Scientist: The target is a Lactococcus acetyltransferase: MVDINLVLAEHQTLETERLILRKLQLEDATEMFNYASNPEVVRYTSFEPHDSVETTKSTIANFFLPDGLNHWGIVEKTSGQLIGEIFLNIIKEKIVEFGWILNQNSWGKGYMPEAARCLFKLCFNELGIEVIQAEHLTENSKSGRVMEKLGMKHLGKVYSYFPKFKQPILTDYWAITKDEYTLLH

The starting design is a 71-residue minibinder: MDYIDLFKGKTKEEAKKIYFQLLDDFGVKLDEKKRENYFNFFWQVFKKETKKGNKKAILRALYLAWAGRLA

In silico complex, binder last:
């Protein structure tokens, strides 16, 4: 039986070719605010745009720090800038759901597939996960392309509820199994 | 529905029950420590910002439990 929290605690910092995935800190507030206040980024997320760096700082203190094992900030190595975040949520035994956010200036460079591949490897090889799932608003075609690059299969469209949208909203749902992942690698 | 209205006139304990019920109703899986932390933060913002009429701040605090659920 895998001690999931121990494995996550041992992988709070991960490295890819261009990225460092690390624990978010209060000092990240200004760079996080840059994307968390951007309406073009936030429209596809479950939260409202941040209206100040202080709102962002409070979010780090009350959400990211207390729950830090399941969240990574994405730092671009050459600039040292925080450019986004990636989250995993264990929703059932051996099943995780991913979420992610990327700064608009960093779109189109393959960063999110690079970050997610690192965590898919952790999930399937060390966490005992058998299925990875993710969903995106149907209009957010960029996330669908990321999921395609990761080898995920489009399962269909479902109505999901997030309070921000005040009614059920249509999302696209994707998944990849450990067996499918193994065939790709 | 305006979820802020569910909390008007409630004691902290009544508000906590409502908040936890919302998490359960909408499938937000959190351990008890996280549920407590998110509720306490929401309730602080609710009390502080209701007098100012700042619905956006209250909604941001409420929606925090759904953060990271979309890719």

How does it sit?

Colleague: All structures and binding effects here are computed, and none is measured. The binder's fourth helix lies against the target's E48, F63 and P163, with support from the other helices. Its tail, residues 67 to 71, reaches the target's strands, making backbone hydrogen bonds with N89, W100 and E135.

Scientist: In that tail, A67 touches the target's F63. What does A67Y do?

Colleague: It ranks higher and becomes the running best. Tyrosine contacts the target's F47, F63, F64, F87 and I101 and hydrogen-bonds to E85, apparently filling a hydrophobic pocket that alanine leaves mostly empty.

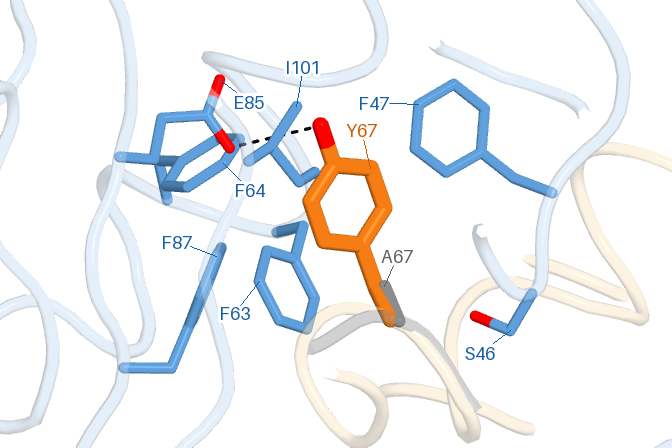
A67Y near the target's F47, F63, E85 and F87, with the old side chain gray, the new orange and target residues blue. Dashes in these pictures mark polar contacts in a single prediction; some don't hold up in repeat predictions, and the text doesn't count them.

Scientist: The binder's terminal A71 rests on the target's W100, its backbone bonding to E135, N140 and S143. What about A71E?

Colleague: The calculation strongly disfavors it and finds no reliable pose. A longer, charged side chain may not fit this site.

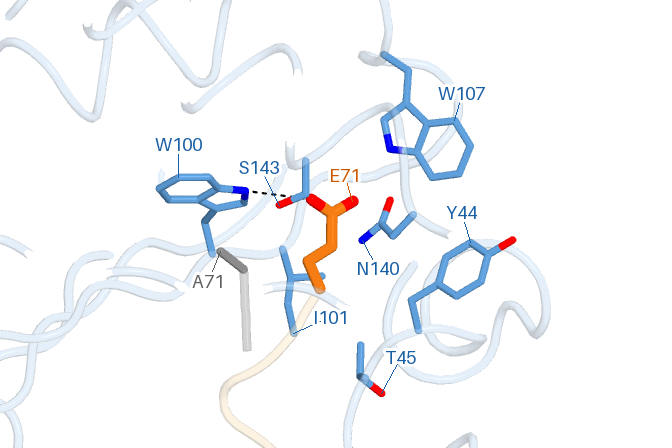
A71E with the target's W100, N140 and S143.

Scientist: The binder's R60 forms a salt bridge with the target's D51 and touches T55. And R60I?

Colleague: That is predicted to stabilize the complex, so it is carried forward. Isoleucine gives up the salt bridge but lies against the target's E48, H50 and T55. A compact side chain may settle better here.

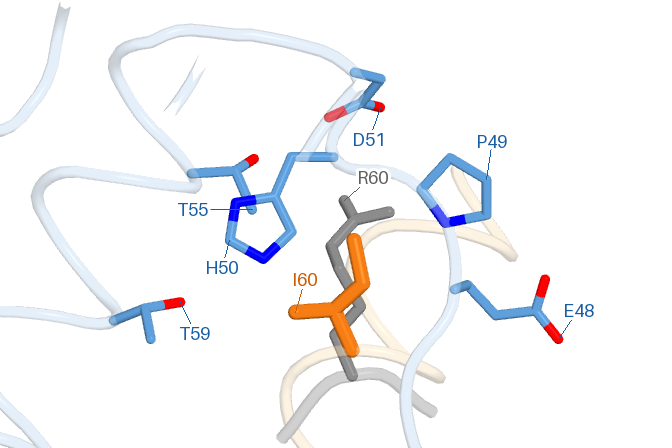
R60I with the target's E48, H50, D51 and T55.

Scientist: Take M1P with R69Y. The binder's M1 grazes the target's K166, while R69 brushes N89, E135 and F162.

Colleague: The pair ranks far lower and is dropped. Proline stays peripheral, and tyrosine leans on the target's N89 and F162. These contacts don't explain the loss, and neither mutation can be singled out.

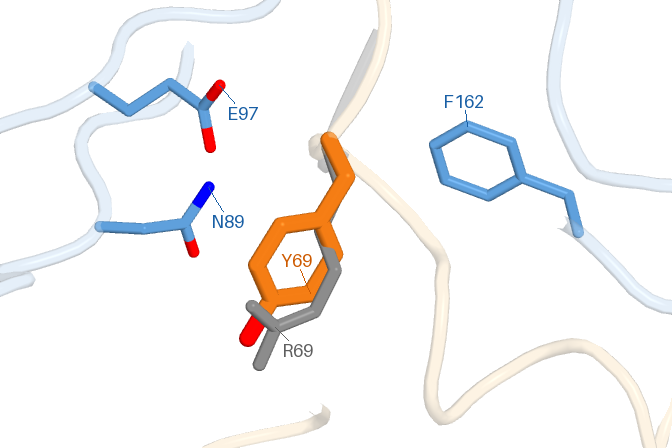
R69Y with the target's N89, E97 and F162.

Scientist: What about A71D, replacing the alanine against the target's W100?

Colleague: It is much less likely to bind, by the model, and has no dependable pose. Shortening the acid doesn't help, perhaps because a second carboxylate at the chain's end is costly to bury.

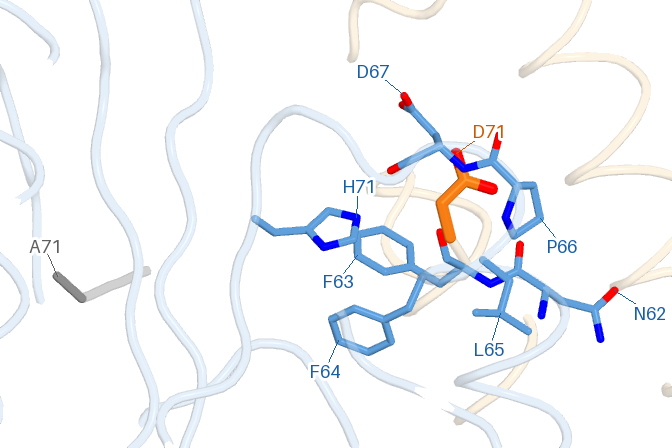
A71D laid onto the earlier design's pose, with the target's N62, F63 and D67.

Scientist: Suppose F41Y accompanies A71I. The binder's third-helix F41 touches the target's S58 and N62, and A71 still meets W100.

Colleague: That design underperforms badly in silico. Tyrosine hydrogen-bonds to the target's S58, and isoleucine reaches G99, W100 and M147. However, the tail loses its bonds to N89, N140 and S143. Crowding at the tip could be responsible, though the mutations aren't separated.

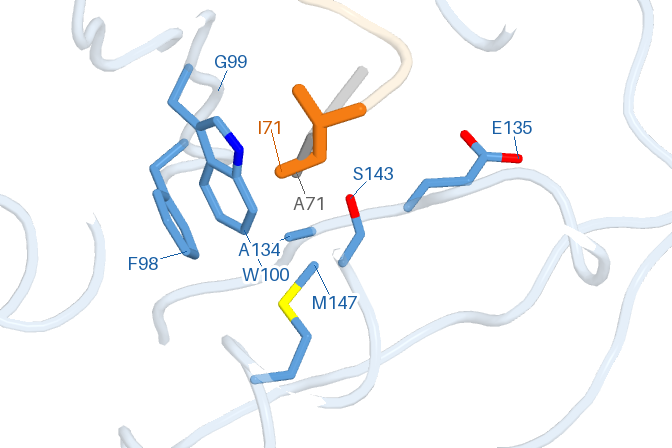
A71I with the target's G99, W100 and M147.

Scientist: How about Y67I with L70I? The binder's Y67 occupies the aromatic pocket, and L70 touches the target's T45, E135 and F162, pairing backbones with W100.

Colleague: It ranks lower. I67 keeps only the target's F63 and F87, losing the E85 bond. I70 adds H136 and L137 but loses the W100 pairing. Either loss could matter.

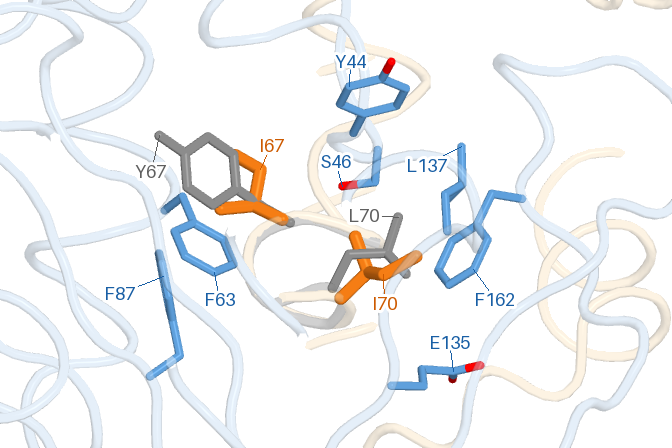
Y67I and L70I with the target's F63, F87, E135 and F162.

Scientist: And L59V with L70M? The binder's L59 sits on the target's E48, and L70 on T45, E135 and F162.

Colleague: Together they are predicted to destabilize the complex greatly. Valine hardly reaches E48. Methionine keeps the W100 backbone bond and touches the target's L137 and F162, but leaves T45 and E135. Looser packing at either position is a plausible cause.

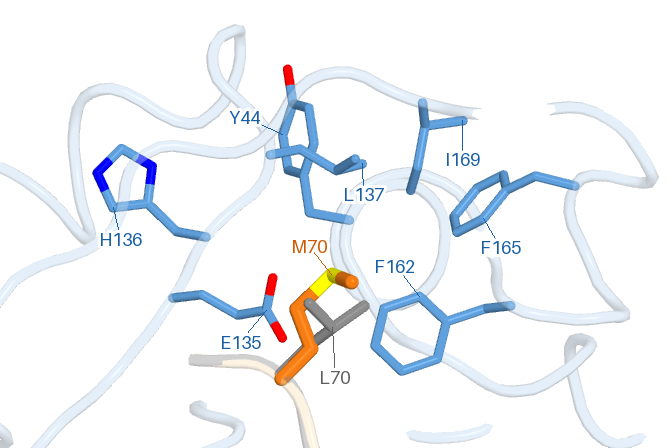
L70M with the target's E135, L137 and F162.

Scientist: The binder's L70 and A71 pair backbones with the target's W100 and E135, respectively. What happens with L70Q plus A71F?

Colleague: The design ranks far lower, with no trustworthy pose. Polarity at 70 or bulk at 71 might each unseat the tail.

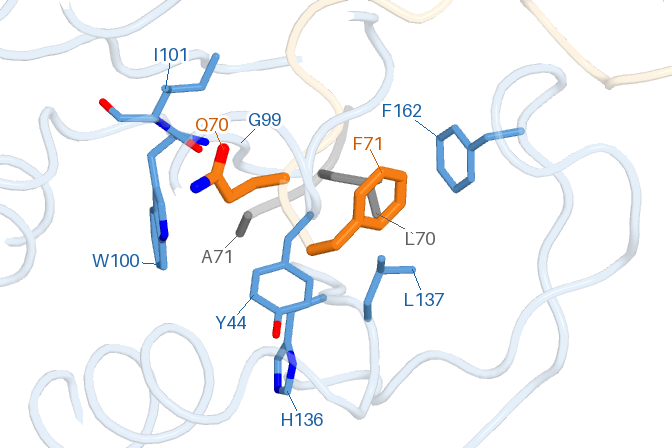
L70Q and A71F laid onto the earlier design's pose, with the target's W100, L137 and F162.

Scientist: The binder's G68 bonds through its backbone to the target's N89. What does G68N do?

Colleague: It is heavily disfavored by the calculation. Asparagine meets the target's T45, F47 and F87 and bonds to the S46 backbone, but the N89 bond disappears and the binder's W66 leaves the target's F162. The tail may need a backbone shape that glycine adopts most easily.

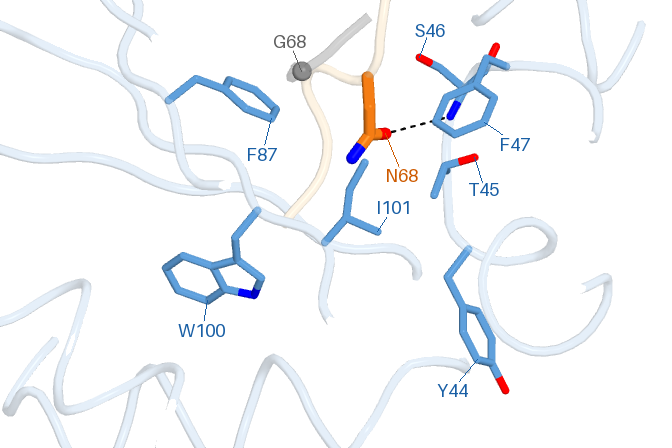
G68N with the target's T45, S46, F47 and F87.

Scientist: The binder's Y67 sits among the target's aromatic rings and bonds to E85. What about Y67W?

Colleague: Tryptophan underperforms tyrosine in silico. It keeps the pocket contacts and E85 bond, adding the target's H50 and T59. Yet the binder's F41, I60 and L64 each lose a contact, suggesting that the larger ring nudges the helices away.

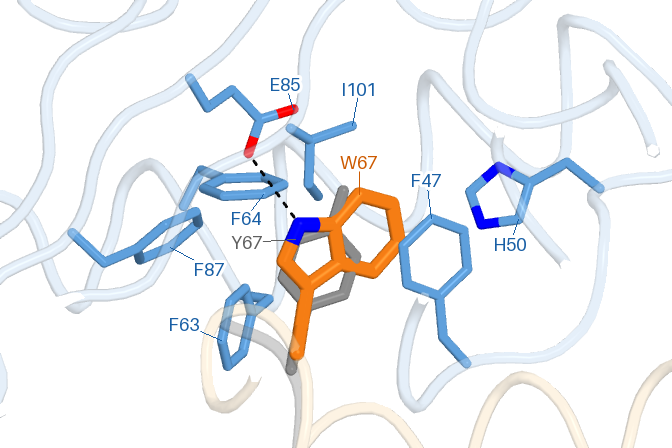
Y67W with the target's F47, H50, F63 and E85.

Scientist: Consider W43F with I60N. The binder's third-helix W43 has no lasting target contact, while I60 touches the target's E48, H50 and T55.

Colleague: This design is more likely to bind, by the model, and becomes the running best. F43 also makes no lasting contact. Asparagine touches the target's E48 and hydrogen-bonds to its backbone. That bond may help, but so might a change within the binder at 43.

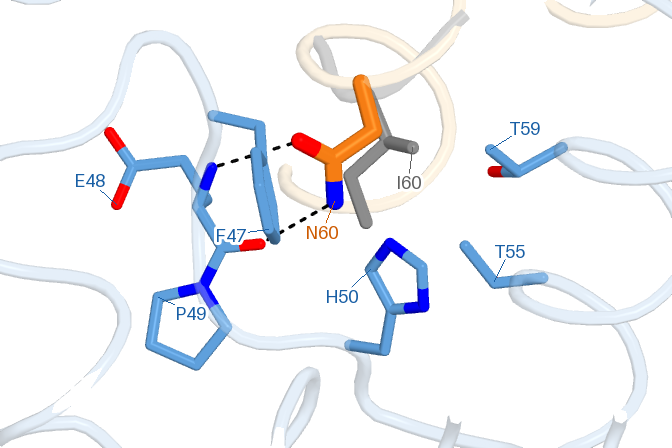
I60N with the target's E48, H50 and T55.

Scientist: A65, in the binder's fourth helix, has no persistent target contact. And A65P?

Colleague: It ranks about level, so alanine stays. Proline doesn't engage the target either, though the binder's F26 gains contact with the target's F162 and P163. Being near the helix's end may make proline tolerable.

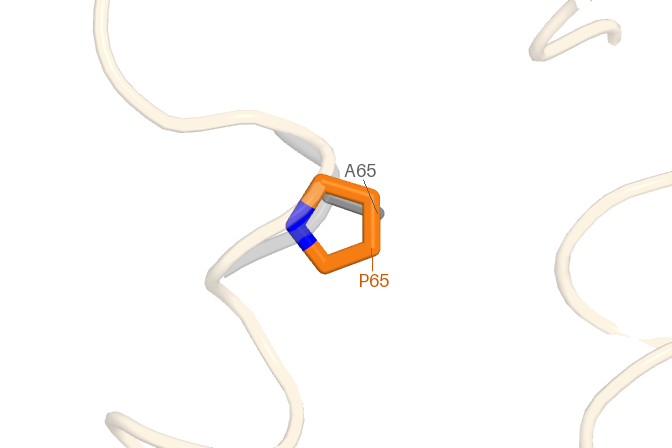
A65P, with no target residue close enough to draw.

Scientist: The binder's L70 now touches the target's T45, E135, L137 and F162. How does L70F fare?

Colleague: It is predicted to destabilize the complex substantially. The ring keeps most contacts, including the W100 backbone bond, but loses the target's T45, and the binder's A71 loses its bond to N140. Extra bulk probably shifts the tip.

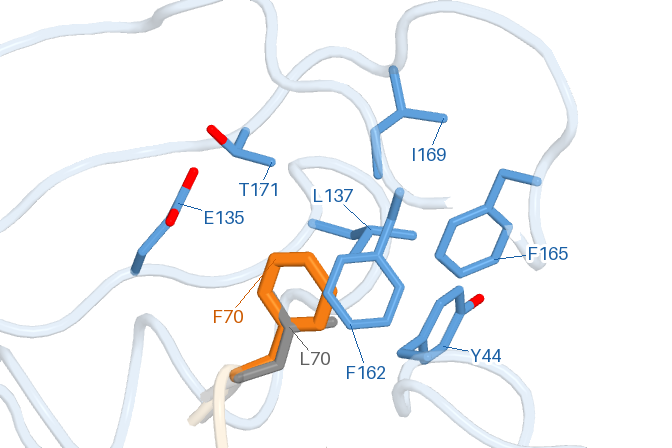
L70F with the target's E135, L137 and F162.

Scientist: The binder's R69 lies against the target's F162. What about R69K?

Colleague: The calculation has no real preference, and arginine is retained. Lysine only skims the target's N89, F98 and F162, suggesting that either long, positive side chain serves.

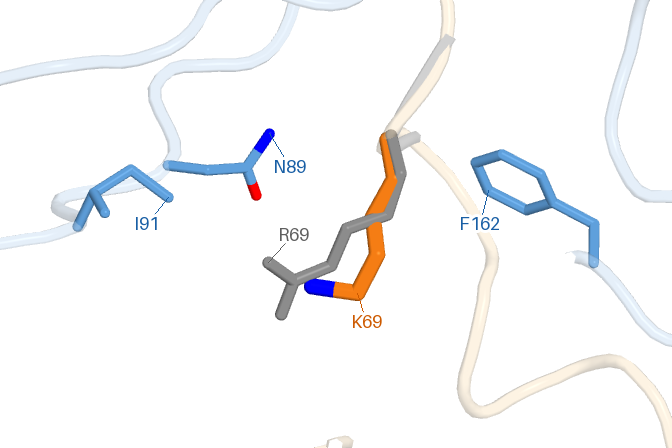
R69K with the target's N89, I91 and F162.

Scientist: The binder's N60 bonds to the backbone of the target's E48. What does N60W do?

Colleague: It ranks far lower. Tryptophan contacts the target's T55, S58 and T59, bonding to T59, but abandons E48, while the binder's F41 loses S58. Together with the arginine result, this suggests that compact residues suit the position.

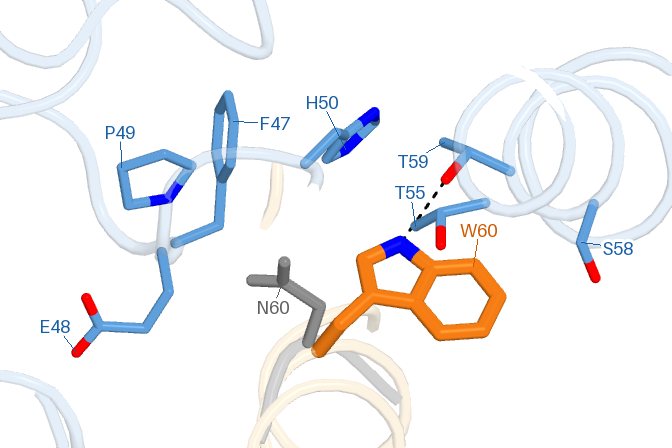
N60W with the target's E48, T55, S58 and T59.

Scientist: Which design comes out best overall?

Colleague: The one carrying W43F, R60N and A67Y, which ranks far above the start and has a confidently predicted interface: MDYIDLFKGKTKEEAKKIYFQLLDDFGVKLDEKKRENYFNFFFQVFKKETKKGNKKAILNALYLAWYGRLA

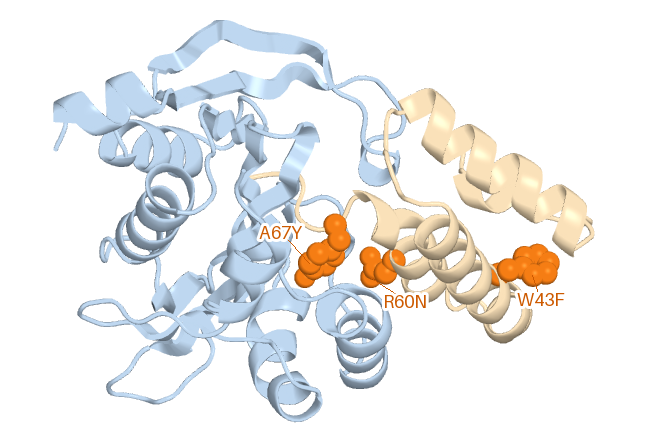
The final complex, with the target pale blue, the binder pale orange and side chains differing from the start as orange spheres.

Scientist: So what does this target want from a binder?

Colleague: The predictions favor tyrosine at binder position 67, filling the target's aromatic pocket and bonding to E85, over alanine or tryptophan. At 60 they favor a compact residue beside the target's E48, with asparagine in the best design, over arginine or tryptophan. Binder Y3, F26, Y63 and W66 cover the target's Y161 to K164 stretch, although they were never varied.

In the tail, the predictions favor glycine at 68, arginine or lysine at 69, leucine at 70 and alanine at 71, preserving backbone bonds to the target's N89, W100 and E135. Avoid acids at 71, phenylalanine at 70, and added side-chain contacts that cost the tail those backbone bonds.